The target was the DAC domain of the DNA integrity scanning protein DisA from Beutenbergia cavernae.

Target sequence: DPTGRAVLRAVAPGTELRDGLERILRGRTGALIVLGYDEVVEEMCSGGFVLDVAFSATRLRELAKMDGAIVLDRGATRVLRAAVQLLPDAAIETGESGTRHRTAERAAKQTGFPVISVSQSMRIVAIYSDGRRWVLEDS

Starting minibinder sequence: MTKEERKAKRRKFAKEHKVLQKKLKKVFGGGGSGEESDAVIKDYKKWMKRYKKFLEQVRAEERREREEENR

The two are predicted to dock like this:
Amino acid sequence: DPTGRAVLRAVAPGTELRDGLERILRGRTGALIVLGYDEVVEEMCSGGFVLDVAFSATRLRELAKMDGAIVLDRGATRVLRAAVQLLPDAAIETGESGTRHRTAERAAKQTGFPVISVSQSMRIVAIYSDGRRWVLEDS
Amino acid sequence: MTKEERKAKRRKFAKEHKVLQKKLKKVFGGGGSGEESDAVIKDYKKWMKRYKKFLEQVRAEERREREEENR
């Protein structure tokens, strides 16, 4: 599935993933979400939990209350990991200044999967995919 | 703590982590209520606070041991 089209469809207004992201943004927590899983993602994760449960906006919001990252399958139908520490290669260049945004950009470049960063303080949702950065707009 | 006590505590934390993983999976796998979700996240946060404190203590003790070995 082409990465850009799948990401745009997954976060389109009205989708479960978009609803979950908006719930997180309205809360007091941030989030770091990897949209895809393979051996590269597995090797980048430290600690946390193996869940493998059905995805929903409500579950995403609740799991985001735990620190660390959440790993979804590529189609955002399952939550695979939660509360993991993402440890991408620090040599990967990033233009971001915040730790969460820097981690998200590096992880996206390293894995080739979209990575979503939700910042409560900046009140934005950023998506890193294909060497690009997308900020979600109000619908 | 002695080296053996640190080892035993590491095993205890690993066991508790496995319990938390099973609980999280059960609650978020469709068997839990909103109250159960809140409760398991609270348990996780308490566990994480204890675990971080333990890791800080281990780091300090292992540093002192290395310094003694280098004399």

All structures and binding outcomes described here were computed predictions, not measurements.

## Variant 1: H17N and S37R

Introduced into the starting binder, H17N and S37R were a setback for predicted binding. In the binder's first helix, His17 had hydrogen-bonded to the backbone of target Gly48 and rested against target Phe49. Asn17 held neither contact, and nearby binder residues Leu20 and Gln21 let go of target Phe49 and Val50, respectively. In the second helix, Arg37 gained a salt bridge to target Glu62, apparently too little to compensate.

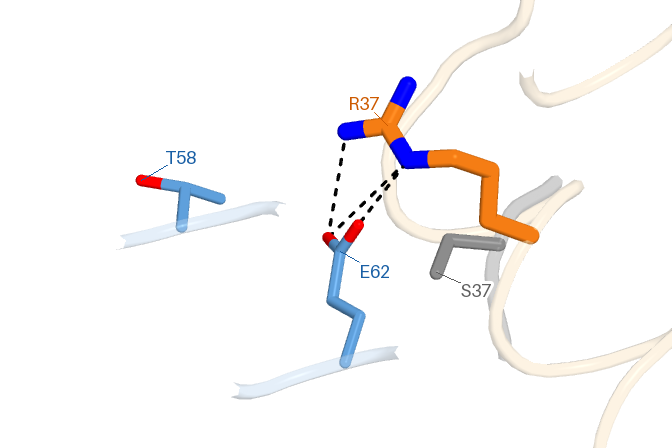
S37R near target Thr58 and Glu62, with the old side chain gray, the new one orange and target residues blue. In every panel, a dashed line is a polar contact in that particular model; a bond that most other predictions lack is treated as absent in the text.

## Variant 2: H17N and E36A

The H17N, E36A variant was predicted to bind far less tightly than its parent, still the starting design. Binder position 36 had no lasting target contact as either residue. Asn17 again disengaged, and binder Leu20 and Gln21 suffered the same losses as before. New hydrogen bonds formed elsewhere, but the repeated pattern suggested that H17N loosened the first helix in this parent.

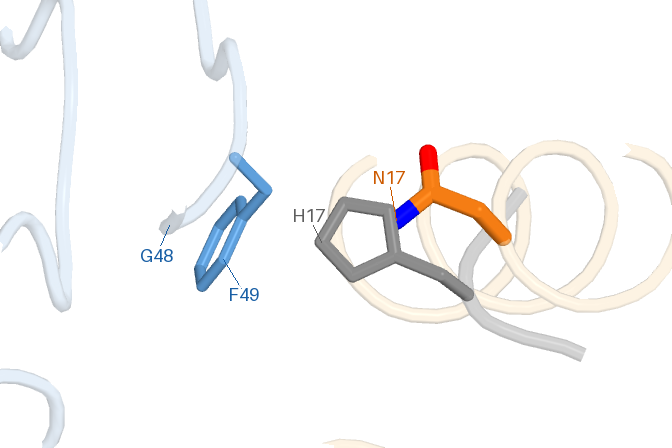
H17N beside target Gly48 and Phe49.

## Variant 3: H17Y and F28Y

Carrying H17Y and F28Y, the binder was expected to attach far less firmly. Its Phe28, late in the first helix, had lain against target Arg59, Glu62 and Leu63. Tyrosine added a hydroxyl there and a larger ring at position 17. Either might have fitted poorly, but the complex was too uncertain to show which.

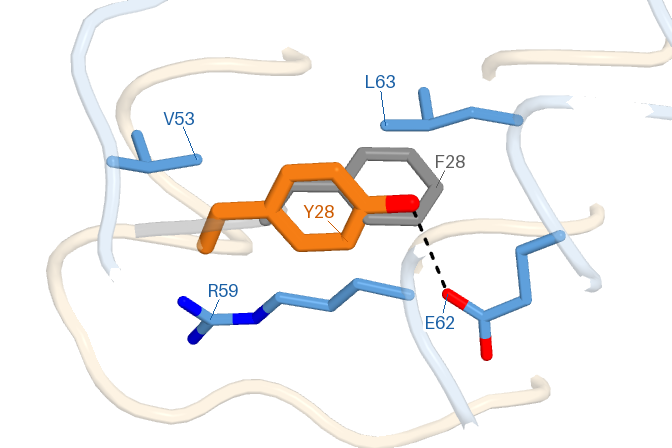
F28Y among target Val53, Arg59, Glu62 and Leu63.

## Variant 4: I41L and M48N

Predicted affinity following I41L and M48N turned out higher, and this variant became the parent. Both changes lay in the second helix. Leu41 touched target Glu62, Lys65 and Met66, just as isoleucine had. Binder Met48 had made no stable contact, whereas the polar Asn48 hydrogen-bonded to target Asp67.

Binder Tyr44 also gained a hydrogen bond to that aspartate's backbone, while binder Asp38 lost its salt bridge to target Lys65. The new bonds to the target loop offered a plausible explanation, although neither change was tested alone.

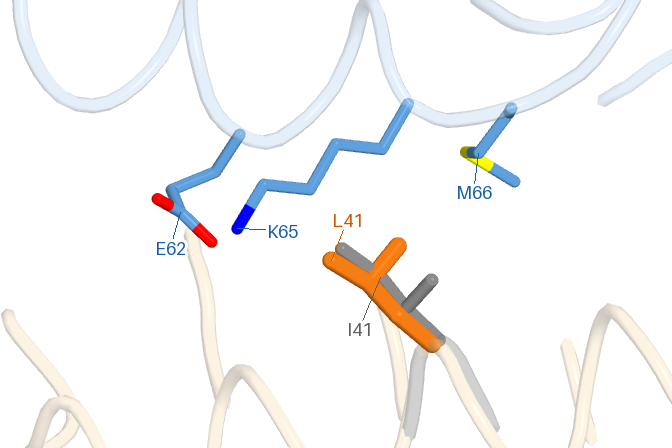
I41L against target Glu62, Lys65 and Met66.

## Variant 5: Q21I and D38K

In the new parent, Q21I and D38K were a large setback for modelled binding. Binder Gln21 had contacted target Phe49 and Val50 and hydrogen-bonded to the latter's backbone, which an isoleucine side chain cannot do. Binder Asp38 had sat near the similarly charged target Glu62, so lysine might have seemed suitable. No reliable arrangement emerged to show what either new residue did.

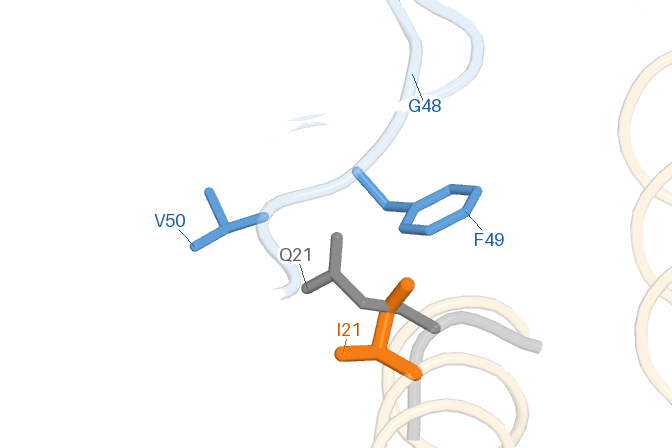
Q21I beside target Gly48, Phe49 and Val50.

## Variant 6: L20Y, K25F and G31D

The complex with the L20Y, K25F, G31D variant was computed to be much weaker than the parent's. Binder Leu20 had leaned on target Phe49, and binder Lys25 on target Val50 and Leu51, while Gly31 in the binder's loop had no regular partner. Aromatic rings may have crowded the first helix's contact face, or the loop may have needed glycine's flexibility. The binder could not be placed well enough to tell.

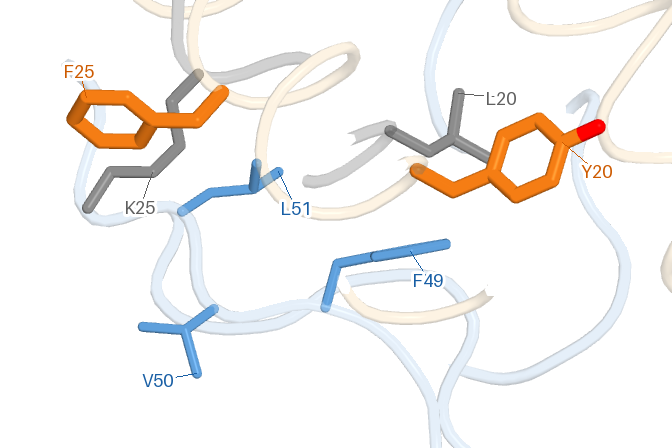
K25F and L20Y near target Phe49, Val50 and Leu51.

## Variant 7: L24M and L41S

With L24M and L41S, the binder was predicted to hold the target far less firmly, and its position was uncertain. Its Leu24 had touched target Phe49 and Met66, and its Leu41 had met the same methionine from the other helix. Small, polar serine probably removed useful hydrophobic packing, though the more flexible Met24 may also have contributed.

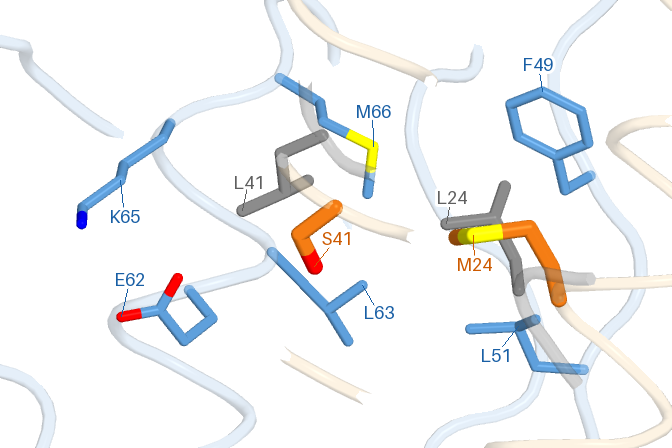
L24M and L41S with target Phe49, Leu51, Glu62, Leu63, Lys65 and Met66.

## Variant 8: F28D and D38K

Computed affinity after F28D and D38K was far lower. Binder Asp28 formed a salt bridge with target Arg59 but gave up the ring's contacts with target Glu62 and Leu63. Binder Lys38 settled against target Thr58 and Glu62. The whole binder shifted, taking its His17 and Leu20 off target Phe49. Matching a charge appeared to be a poor substitute for broad aromatic packing, although both changes could have driven the shift.

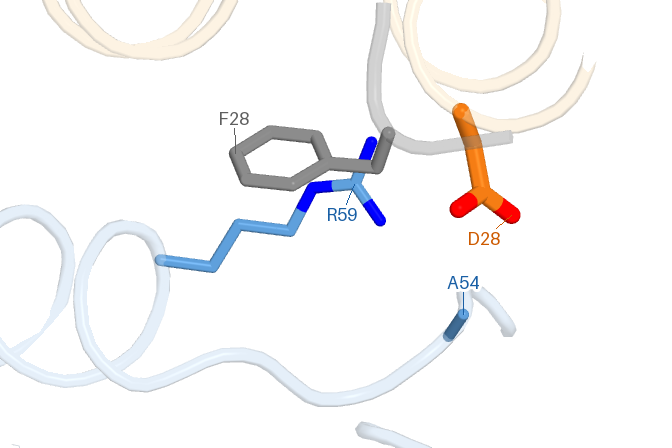
F28D near target Ala54 and Arg59, with the old binder superimposed on the new pose.

## Variant 9: Q21F and K25G

Together, Q21F and K25G were a severe setback for predicted binding. Phenylalanine could not supply binder Gln21's hydrogen bond to target Val50. Glycine removed the side chain that had touched target Val50 and Leu51, and it also tends to destabilize helices. These explanations remained inferences, since the modelled complex was unreliable.

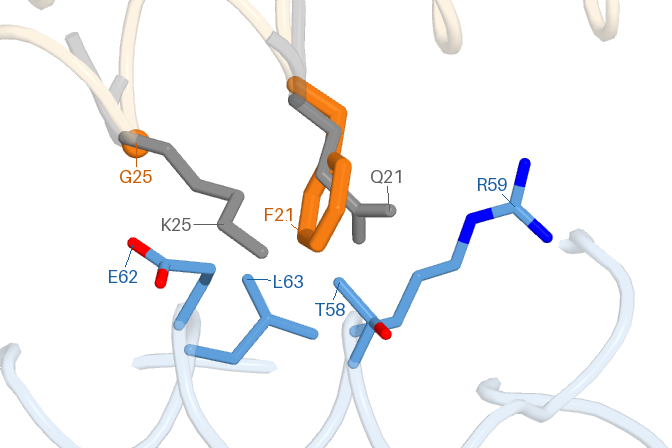
Q21F and K25G with target Thr58, Arg59, Glu62 and Leu63, the old binder overlaid on the new pose.

## Variant 10: H17N, Q21E and E56K

The H17N, Q21E, E56K variant was predicted to bind slightly more tightly than the parent, and replaced it. This time Asn17 kept histidine's contacts with target Gly48 and Phe49, so its behavior seemed to depend on the surrounding sequence. Binder Glu21 preserved glutamine's packing and its hydrogen bond to the target Val50 backbone, consistent with both side chains being able to accept such a bond. Binder position 56 stayed out of steady contact. The contacts did not explain the small gain.

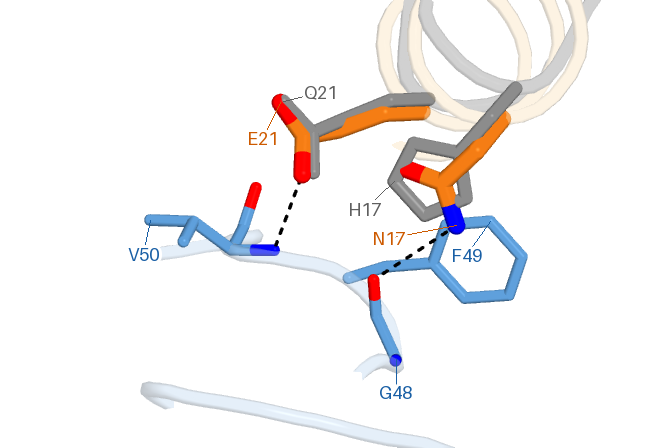
Q21E and H17N beside target Gly48, Phe49 and Val50.

## Variant 11: N17Y and G29M

Bearing N17Y and G29M, the binder was expected to attach much less firmly, and it had no dependable placement. Tyrosine replaced a compact hydrogen-bonding partner of target Gly48, while methionine replaced a loop glycine that had only grazed target Val53 and Arg59. Both Tyr17 variants fared badly, hinting at limited room, but each carried another change.

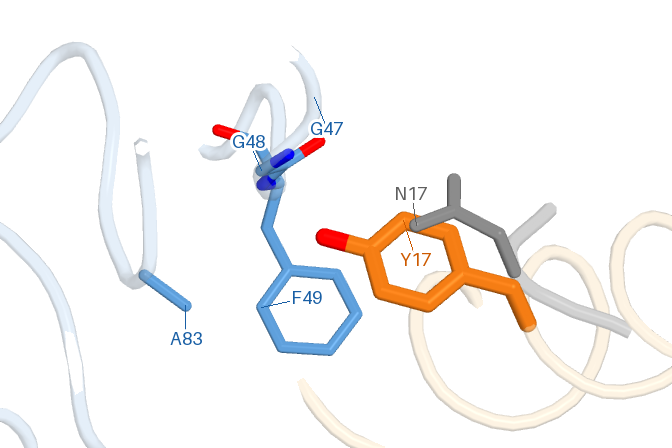
N17Y near target Gly47, Gly48, Phe49 and Ala83.

## Variant 12: N17Q, S37R and L55E

Modelled affinity following N17Q, S37R and L55E was essentially unchanged, and the parent was kept. Binder Gln17 maintained the contacts with target Gly48 and Phe49, and binder position 55 remained unengaged. Arg37 exchanged serine's hydrogen bond to target Glu62 for a salt bridge, but also lay against the positive target Arg59. Binder Phe28 reached target Val53 while losing its backbone hydrogen bond to that arginine. Gains and losses may have cancelled.

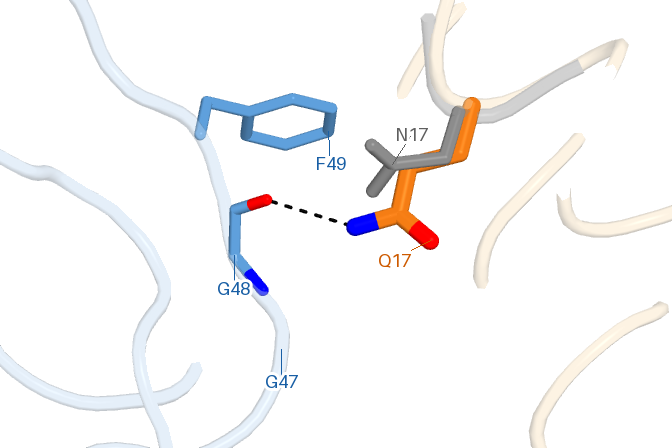
N17Q beside target Gly47, Gly48 and Phe49.

## Variant 13: L20V and N48H

L20V and N48H were about neutral for predicted binding and were not retained. The smaller Val20 still reached target Phe49. Binder His48 rested against target Asp67 without asparagine's hydrogen bond, and binder Lys52 lost its salt bridge to the same residue. Binder Asn17 also lost its bond to target Gly48. The contacts left unclear why these losses cost so little.

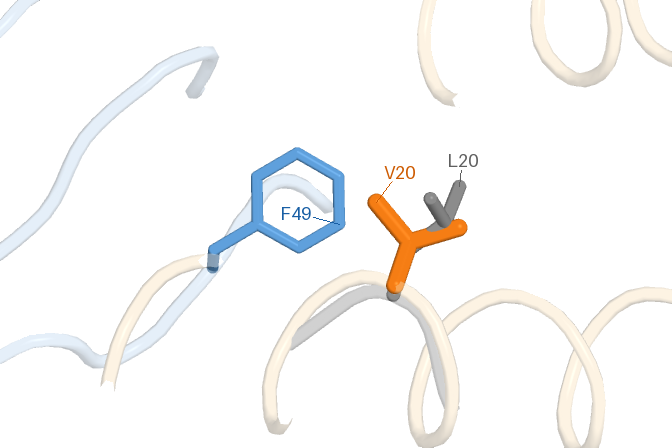
L20V against target Phe49.

## Variant 14: G31N and R64A

The G31N, R64A variant was computed to bind about as tightly as the parent, which stayed in place. Neither position, in the binder's loop and second helix respectively, engaged the target consistently before or after, which probably explained the tolerance. Binder Leu41 lost contact with target Glu62 at no evident cost.

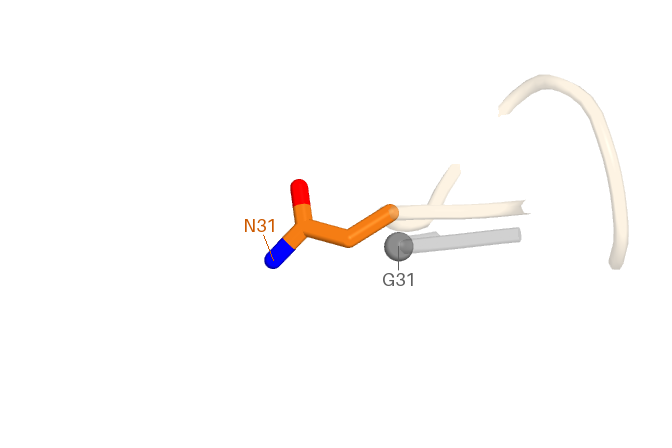
G31N, with no target residue near enough to be drawn.

## Variant 15: S37R and K45H

Carrying S37R and K45H, the binder was predicted to attach slightly more firmly, and both changes were kept. Arg37 again formed a salt bridge with target Glu62 and lay along target Arg59, and binder Phe28 again reached target Val53. Binder Lys45 had only brushed target Lys65, and His45 made similarly faint contact with target Lys65 and Met66. Binder Leu24 lost its contact with that methionine.

The salt bridge and added packing may have helped. However, S37R had also appeared in a weaker variant and a neutral one, so it could not take the credit alone.

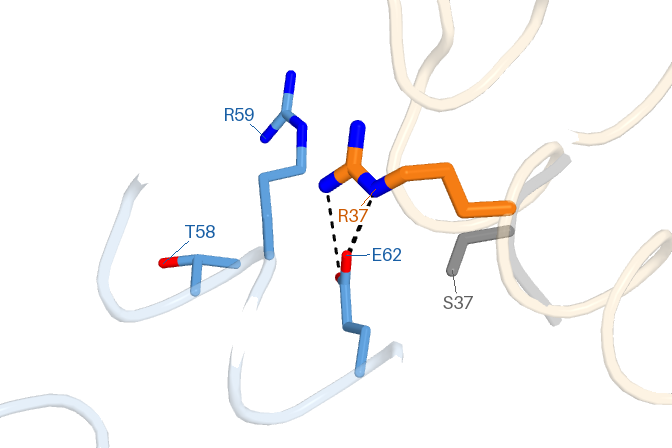
S37R among target Thr58, Arg59 and Glu62.

## Variant 16: N17Q and N48R

Predicted affinity following N17Q and N48R turned out slightly lower, so the parent stood. Binder Gln17 preserved the contacts with target Gly48 and Phe49, and binder Arg48 replaced the hydrogen bond to target Asp67 with a salt bridge. Binder Leu24 regained target Met66, and binder His45 bonded to the backbone of target Lys65. These contacts did not account for the decline, though ordering longer, flexible side chains may have carried a cost.

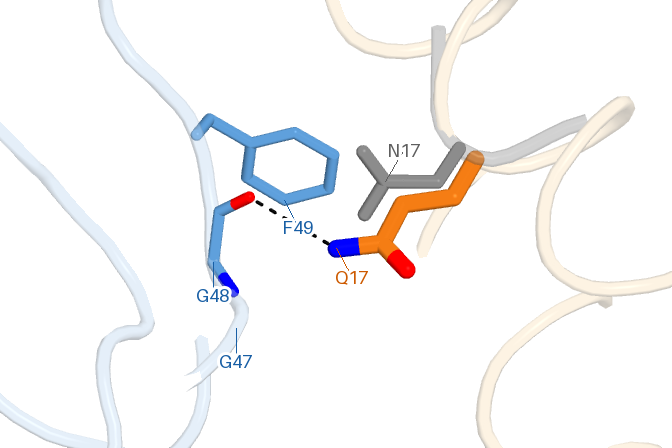
N17Q near target Gly47, Gly48 and Phe49.

## The overall result

Variant 15 was the best design, with predicted binding far better than the start and a confidently modelled interface. It carried H17N, Q21E, S37R, I41L, K45H, M48N and E56K.

Final sequence: MTKEERKAKRRKFAKENKVLEKKLKKVFGGGGSGEERDAVLKDYHKWNKRYKKFLKQVRAEERREREEENR

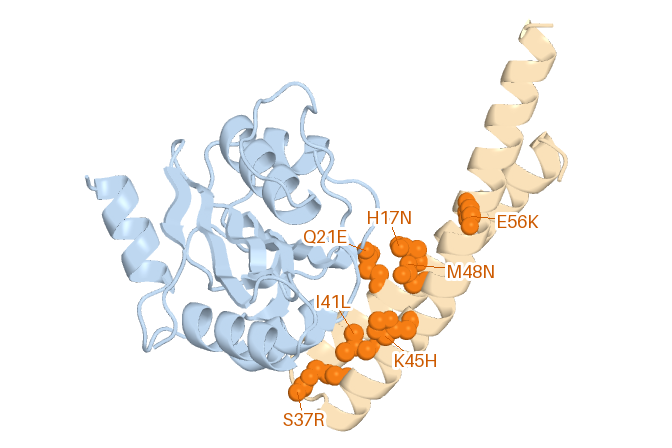
The whole final complex, with the target pale blue, the binder pale orange and side chains that differ from the start as orange spheres.

## What the predictions favored

Along the binder's first helix, the predictions favored nonpolar packing on target Phe49, supported by hydrogen bonds to the neighboring target backbone. This meant aliphatic residues at binder positions 20 and 24, a modestly sized polar residue at 17 (histidine, asparagine or glutamine, depending on context), and glutamine or glutamate at 21. Binder Lys25 covered target Leu51, and binder Phe28 spanned target Val53, Arg59, Glu62 and Leu63.

Along the second helix, they favored Leu41 and Tyr44 against target Met66, with Tyr44 also reaching target Phe49. Target Asp67 was met by hydrogen bonds from binder Tyr44 and Asn48 and a salt bridge from binder Lys52. Binder Arg37 paired with target Glu62, with at most a small apparent benefit.

The predictions disfavored variants with tyrosine at binder position 17, aromatics at 20 and 25, nonpolar residues at 21, glycine at 25, replacements for Phe28, or serine at 41. Each of these came with other changes, so the cautions apply most securely to the combinations tested. An added salt bridge did not reliably improve predicted binding, and the better designs all kept the core hydrophobic packing together with the hydrogen bonds to the target's backbone.